User: The target is the DNA-binding protein H-NS-like C-terminal domain-containing protein from Thiomonas.

Target sequence: MSSYVDLMKQIADLQAQADAMAREEKAAAVLRVKDIMREYGLTLSDLGGMSHASSSRKGVAVPPKYRHPASGALWSGRGQKPRWLREEIAQGRTADEFLIDRVS

Starting antibody Fv, numbered sequentially along each chain: VH: EVQLVESGGDLVKPGGSLKLSCAASRFTFSKYIMSWVRQTPDKRLEWVATIDQDGDDQYYPDSVKGRFTISRDNAKNTLYLQMSSLRSEDTAMYYCARLEEGALMYWGQGTSVTVSS VL: DVVMTQTPLSLPVSLGDQASISCRSSQSLLHSSGYNYLHWYLQKPGQSPKVLMYKASNRASGVSDRFSGSGSGTDFTLKISRVEAEDLGVYFCSQSLKTPRTFGAGTKLELK

Co-folded model of the target and the binder:
């Protein structure tokens, strides 16, 4: 019963979920590192590092259009809907409720 | 005003199949998430299925998953519920509803399904 | 599943009374957006349900300002300031935060 299309859809969903989880975990890890540095009085020079230039993601320049408020996960609006959005839609919320481009 | 009209309810035997329709009018049907909700004879309400705006994703509770299929034809402004392997506990009034803000904002009049030997 | 508990199950009133219906959920209904995904529906005798309140405190279009909703998290209240004959029927609360969407058993508002 599984088709190639079904499997590719599943892979895309898992990848989006993993990306969202990685961002959350990194943010939490940064806070823990800062706490440890404050606790022991560590500085960046103690760690032997200088500020790393931010890495940019290579690929299609499609800006994100939607953001999940709880996880920070992003979606361009193209391709398969991410799992977080499908869960919201199942409950009757629409993608428009999560649009990013909003300035009061 | 938004109009939703269900049809296709009938008396069927256990194990039977039935297809419900919901004709939508007076709004742009394809813009809205749609659901089926049923009210059992004891008057309790139970969610049955939800389908996204373009029909790509469908959602079901465990009680009907694998037996019921929600679908839509946006060109005909019609929502469907294909029911198979019907059981006595599927006896209910079936309502079509338009979802907004997480709520069932508009309901049809319902169509009655009775599953009895 | 999120269990929705309504009290009372039957609420006898006189016309002109204030009425209050409680809905409790087994889990918080507070979404990360800051809204509570708790809704109220009224089913008048012989009719299909109709939305009254959505996201706890928002009145649906055409609903009298005699109705107000309040609460957050797990405890919610629907109040009717002056009961009129057209308010009689069964009131359902429902949550749409977690799958599956679930409903309370209903509160029948009826004349004494």
């Amino acid at each position: 019963m599984s088709s190639y299309v079904d499997l590719m859809k599943q892979i895309a969903d898992l990848q989006a979920q993993a990306d969202a989880m990685a961002r959350e975990e990194k943010a939490a890890a940064v806070l823990r590192v800062k706490d440890i540095m404050r606790e022991y009085g560590l500085t960046l020079s103690d760690l032997g590092g200088m500020s790393h230039a931010s890495s940019s993601r290579k690929g299609v320049a499609v800006p994100p259009k939607y953001r999940h408020p709880a996880s920070g996960a992003l979606w361009s609006g193209r391709g398969q809907k991410p799992r977080w959005l499908r869960e919201e839609i199942a409950q009757g919320r629409t993608a428009d409720e999560f649009l990013i481009d909003r300035v009061s | 005003e938004v109009q939703l009209v269900e049809s296709g309810g009938d008396l069927v035997k256990p194990g039977g199949s039935l297809k419900l329709s919901c004709a939508a009018s007076r709004f742009t049907f394809s813009k809205y998430i749609m659901s089926w909700v049923r009210q059992t004879p004891d008057k309790r309400l139970e969610w049955v299925a939800t389908i996204d705006q373009d029909g790509d994703d469908q959602y079901y509770p465990d009680s009907v998953k694998g037996r019921f299929t929600i679908s839509r034809d946006n060109a005909k402004n019609t929502l469907y519920l294909q029911m198979s392997s019907l059981r006595s506990e599927d006896t209910a009034m079936y309502y079509c509803a338009r979802l907004e803000e997480g709520a069932l904002m508009y309901w049809g009049q319902g169509t009655s399904v009775t599953v009895s030997s | 599943d999120v269990v929705m508990t309504q009290t009372p199950l039957s609420l006898p009133v006189s016309l002109g009374d204030q009425a209050s219906i409680s809905c409790r959920s087994s889990q918080s209904l507070l979404h990360s957006s800051g809204y509570n995904y708790l809704h109220w529906y009224l089913q008048k005798p012989g009719q299909s349900p109709k939305v009254l309140m959505y996201k706890a405190s928002n009145r649906a279009s055409g609903v009298s300002d005699r109705f107000s909703g309040s609460g957050s998290g797990t405890d919610f209240t629907l109040k009717i300031s002056r009961v009129e004959a057209e308010d009689l029927g069964v009131y359902f609360c429902s949550q749409s935060l977690k799958t599956p969407r679930t409903f309370g058993a209903g509160t029948k508002l009826e004349l004494k």

Advisor: All structures and binding effects here are computed, not measured.

User: Is heavy-chain G102S predicted to be better, worse or a tie?

Advisor: Far better, and it becomes the reference, the design that edits build on. With Gly102, the antibody has no reliable placement on the target. Ser102 hydrogen-bonds to the backbone of target Gly92, while its own backbone bonds to target Thr94. A small hydroxyl group and a less flexible backbone may help settle CDR-H3.

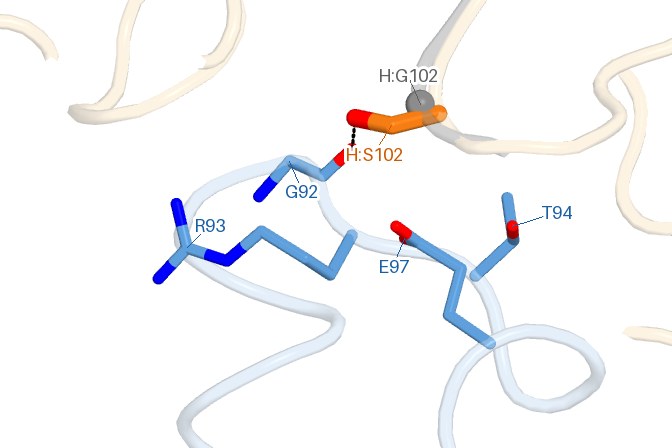
Heavy-chain G102S, old residue gray and new orange, with target Gly92, Arg93, Thr94 and Glu97 in blue. Throughout, dashed lines are the polar contacts of just the one model drawn; some don't hold up in repeat predictions, and the text doesn't count them.

User: Should light-chain K98Y bind better or worse than the reference?

Advisor: Far worse, by prediction. Lys98 in CDR-L3 only grazes target Gln91 and Arg93, yet with tyrosine no dependable pose emerges. Such light contacts don't explain so large a loss.

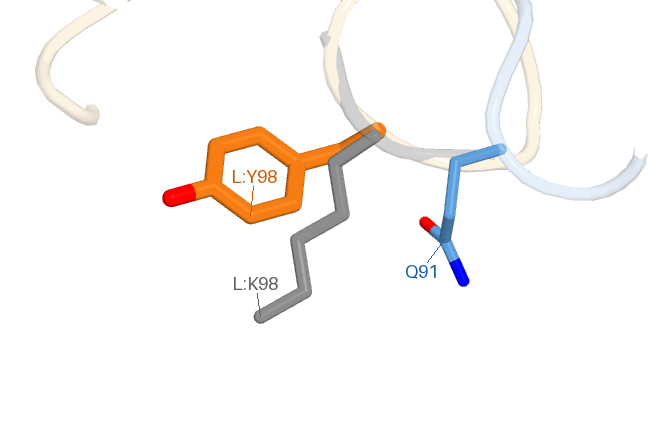
Light-chain K98Y beside target Gln91.

User: Does heavy-chain D52E with light-chain S32Y/K98A make a weaker binder?

Advisor: Yes, predicted binding weakens. In CDR-H2, Glu52 keeps aspartate's salt bridge to target Lys81 and adds packing on Ile89, but heavy-chain Asp54 loses its own bridge to that lysine. Light-chain Ser32 only brushes target Ala70, whereas Tyr32 lies against His68, Pro69 and Ala70 and hydrogen-bonds to His68 and Glu88. Light-chain position 98 stays marginal. Added contacts don't guarantee improvement, though no single replacement can be blamed.

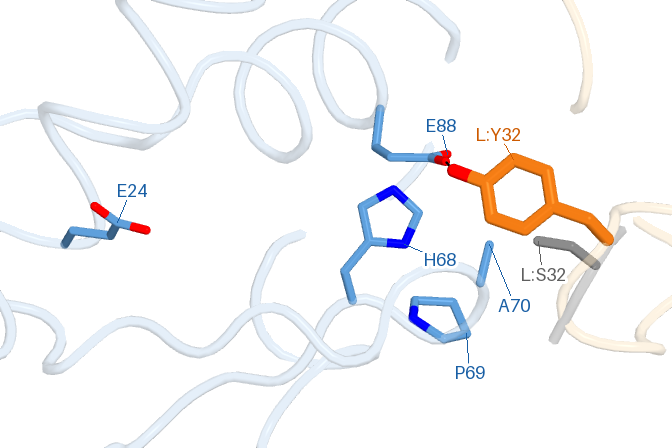
Light-chain S32Y with target His68, Pro69, Ala70 and Glu88.

User: What's the verdict on light-chain Y35H?

Advisor: No real computed change, so Tyr35 stays. Neither ring holds a steady target contact from this CDR-L1 position.

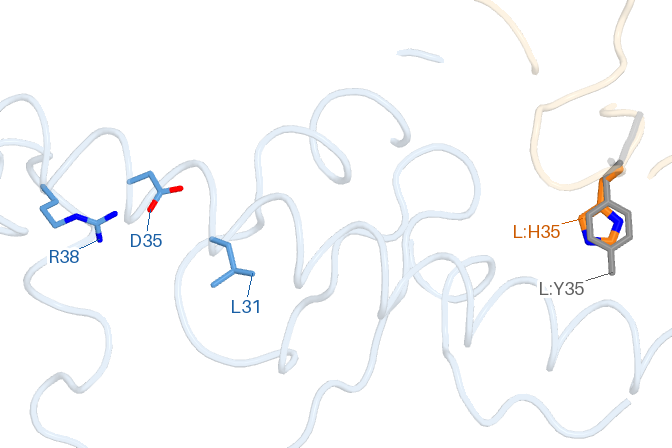
Light-chain Y35H with target Leu31, Asp35 and Arg38.

User: Would binding suffer with light-chain S96G?

Advisor: Yes, it is expected to. Glycine keeps the CDR-L3 backbone hydrogen bond to target Arg93 but lacks serine's packing on Gly92, and the pose shifts. The heavy chain gains contacts at target Gly92 and Gln91 while losing some at Thr94 and Asp96. Serine may help hold the antibody in register.

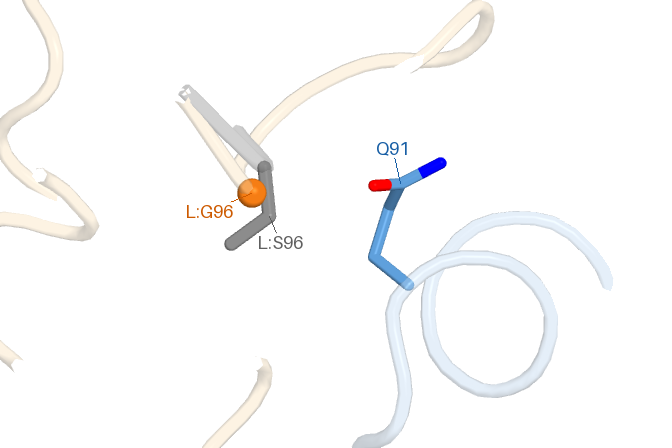
Light-chain S96G near target Gln91.

User: How would you tag heavy-chain I33F: better, worse or tie?

Advisor: Better in the prediction, and it joins Ser102 in the reference. Ile33 in CDR-H1 rests against target Ile89 and Thr94; phenylalanine also reaches Ala95, probably covering this largely nonpolar patch more fully. Light-chain His31 gains packing on target Glu88. The improvement comes despite losses elsewhere, including heavy-chain Asp54's bridge to target Lys81.

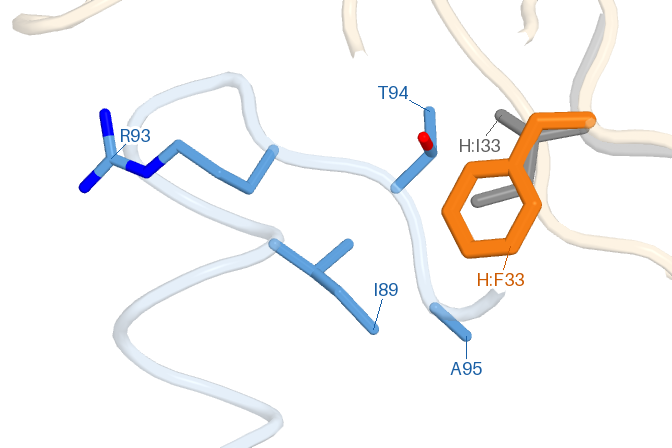
Heavy-chain I33F with target Ile89, Arg93, Thr94 and Ala95.

User: If I order heavy-chain F33M/S102T with light-chain S32V, should I expect better or worse binding?

Advisor: Expect far worse. Heavy-chain Met33 keeps target Ile89 but trades Thr94 and Ala95 for Gly92. Heavy-chain Thr102 sits against target Gln91, Gly92 and Arg93 without serine's hydrogen bonds. Light-chain position 32 hardly reaches the target either way. The heavy-chain losses are plausible causes, but this step doesn't separate them.

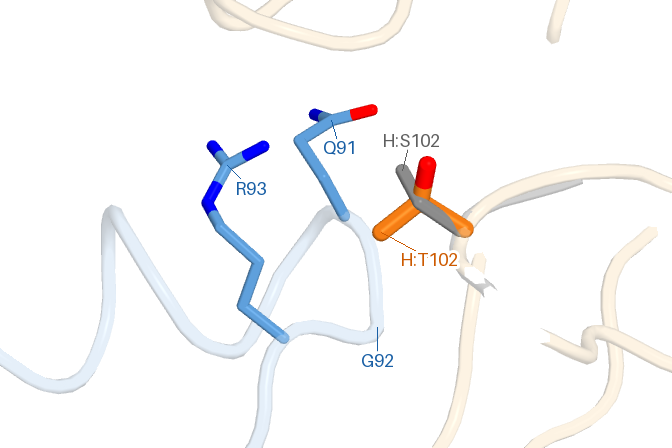
Heavy-chain S102T with target Gln91, Gly92 and Arg93.

User: Does heavy-chain L99S with light-chain Y37R/T99H weaken binding?

Advisor: Yes, predicted binding drops sharply, and no trustworthy pose remains. In the reference, heavy-chain Leu99 leans on target Thr94, light-chain Tyr37 contacts target Arg93 and Glu97, and light-chain Thr99 pairs backbones with target Gln91. Arginine might be repelled by target Arg93, but any of these replacements could be responsible.

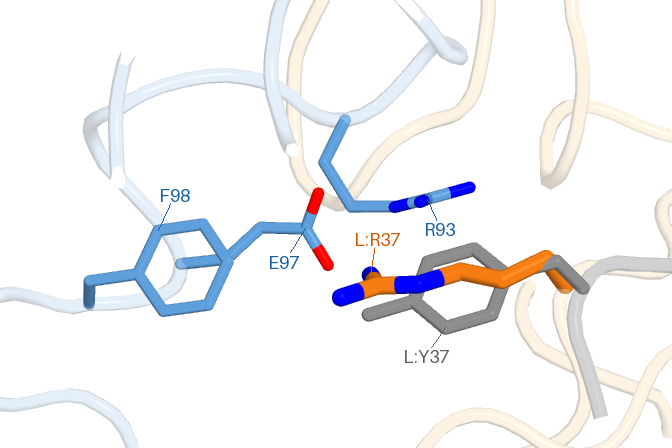
Light-chain Y37R with target Arg93, Glu97 and Phe98.

User: What's the call on heavy-chain D56T?

Advisor: Modelled binding is about the same, and Asp56 stays. Neither residue steadily engages the target from this CDR-H2 position, so its charge seems unimportant.

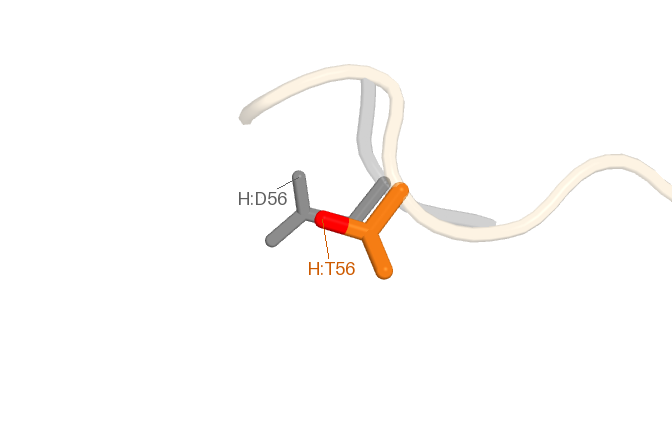
Heavy-chain D56T, with no target residue near enough to draw.

User: If heavy-chain Y59I/L99A/E101N is made, does binding suffer?

Advisor: No, predicted binding improves, and all three enter the reference. Ile59 in CDR-H2 covers target Ile89 and Ala90 as tyrosine does. In CDR-H3, Ala99 gives up most of leucine's contact with target Thr94. Heavy-chain Glu101 forms a salt bridge to target Arg102 but sits near the acidic Asp96 and Glu97. Neutral asparagine forfeits that bridge, keeps a backbone hydrogen bond to target Asp96 and adds one to Thr94.

Heavy-chain Ser102 also exchanges its bond to target Gly92 for new ones to Thr94 and Glu97. Relief of charge repulsion may explain the gain, though no replacement is tested alone.

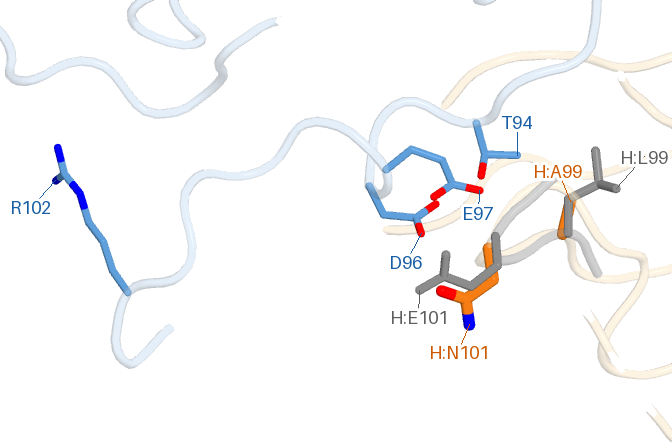
Heavy-chain L99A/E101N with target Thr94, Asp96, Glu97 and Arg102.

User: Better, worse or tie for heavy-chain S102K?

Advisor: Far worse, as computed, with no convincing pose. Ser102 nestles against target Arg93 and Glu97, hydrogen-bonding to Thr94 and Glu97. Lysine is probably too long for this spot, despite the nearby negative charge.

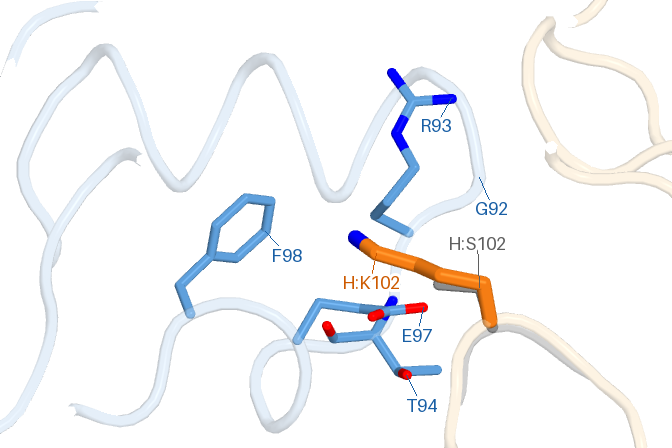
Heavy-chain S102K with target Gly92, Arg93, Thr94 and Glu97.

User: Would heavy-chain F33T with light-chain S96N/T99L bind better or worse than the reference?

Advisor: Far worse, the prediction says. Heavy-chain Thr33 retains target Thr94 but loses Ile89 and Ala95, and heavy-chain Ile59 also leaves target Ile89. Light-chain Asn96 adds a hydrogen bond to target Gly92's backbone, while light-chain Leu99 lacks threonine's bond to target Ala90's backbone. Uncovering the nonpolar patch may matter, but the effects are entangled.

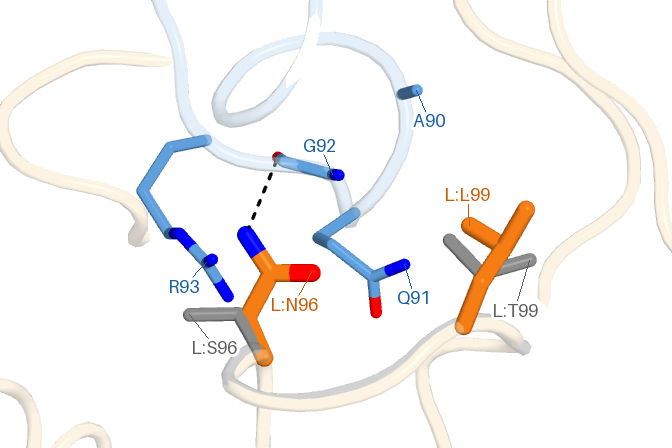
Light-chain S96N/T99L with target Ala90, Gln91, Gly92 and Arg93.

User: Is the binder weaker with heavy-chain F33L/I59V and light-chain S96K?

Advisor: Yes, it is predicted to be much weaker and can't be placed reliably. Both heavy-chain replacements shrink side chains that cover target Ile89, and light-chain Lys96 puts a long, positive side chain where the backbone bonds to target Arg93. Either could hurt, but without a pose the cause stays open.

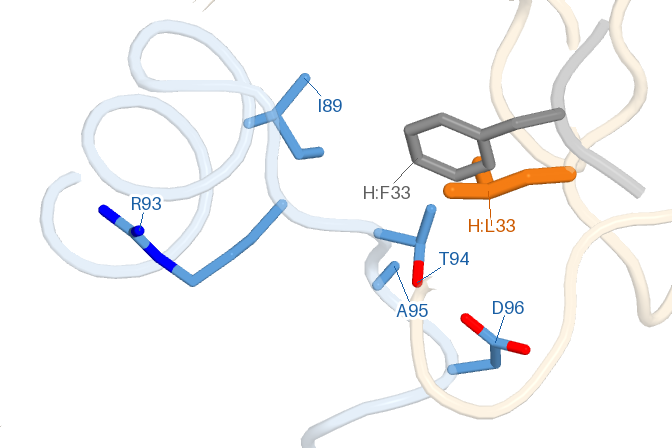
Heavy-chain F33L with target Ile89, Thr94 and Ala95.

User: What's the binding verdict on light-chain S33T?

Advisor: Essentially no predicted change, so Ser33 stays. Both residues meet target Pro69 from CDR-L1. Light-chain Tyr37 regains a hydrogen bond to target Glu97 while light-chain His31 loses packing on target Glu88 and Arg93, perhaps an even trade.

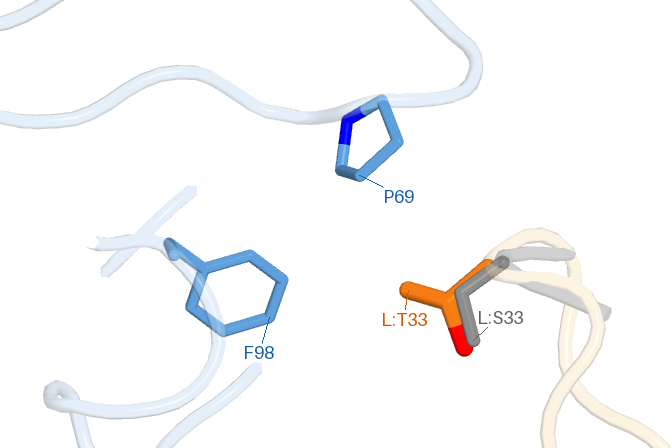
Light-chain S33T with target Pro69 and Phe98.

User: Would heavy-chain D52Q/N101K with light-chain R101N hurt binding?

Advisor: Yes, modelled binding suffers. Heavy-chain Gln52 swaps the salt bridge to target Lys81 for a hydrogen bond and packing. Heavy-chain Lys101 preserves asparagine's backbone bonds, but neighbouring Ser102 loses its hydrogen bonds to target Glu97. Light-chain Asn101 bonds to the backbone of target Gln91 rather than Gly92. Each replacement's share is unknown.

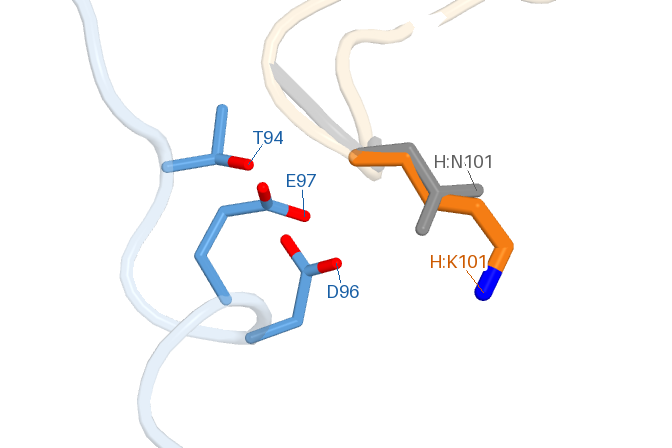
Heavy-chain N101K with target Thr94, Asp96 and Glu97.

User: Which design comes out best, and what does this target want?

Advisor: Heavy-chain I33F/Y59I/L99A/E101N/G102S, with the light chain unchanged, is predicted to bind far better than the start, with moderate confidence in its interface.

Its sequence: VH: EVQLVESGGDLVKPGGSLKLSCAASRFTFSKYFMSWVRQTPDKRLEWVATIDQDGDDQIYPDSVKGRFTISRDNAKNTLYLQMSSLRSEDTAMYYCARAENSALMYWGQGTSVTVSS VL: DVVMTQTPLSLPVSLGDQASISCRSSQSLLHSSGYNYLHWYLQKPGQSPKVLMYKASNRASGVSDRFSGSGSGTDFTLKISRVEAEDLGVYFCSQSLKTPRTFGAGTKLELK

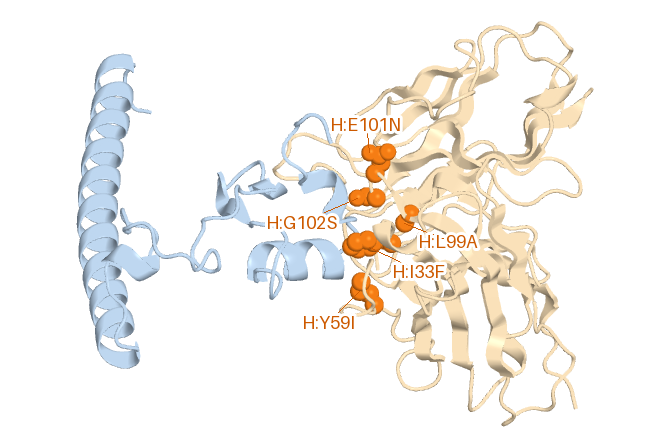
The whole complex, target pale blue and binder pale orange, with side chains that differ from the start as orange spheres.

The predictions favor gripping the target from Ile89 to Glu97. On the heavy chain, the clearest preferences are a small hydrogen-bonding serine at 102 and a broad nonpolar phenylalanine at 33. Ile59, Ala99 and neutral Asn101 are favored as a set. Acidic heavy-chain Asp52 and Asp57 pair with target Lys81, the latter also with target Arg86.

On the light chain, they favor keeping Ser96 through Thr99, whose backbone bonds to target Gln91 and Arg93. Light-chain His31 meets target Glu88, and light-chain Tyr37 and Lys55 meet target Glu97, though none is tested alone.

They argue against lysine or glycine at heavy-chain 102, glycine at light-chain 96 and tyrosine at light-chain 98. More tentatively, they disfavor shrinking heavy-chain Phe33 or placing another acid near target Asp96 and Glu97.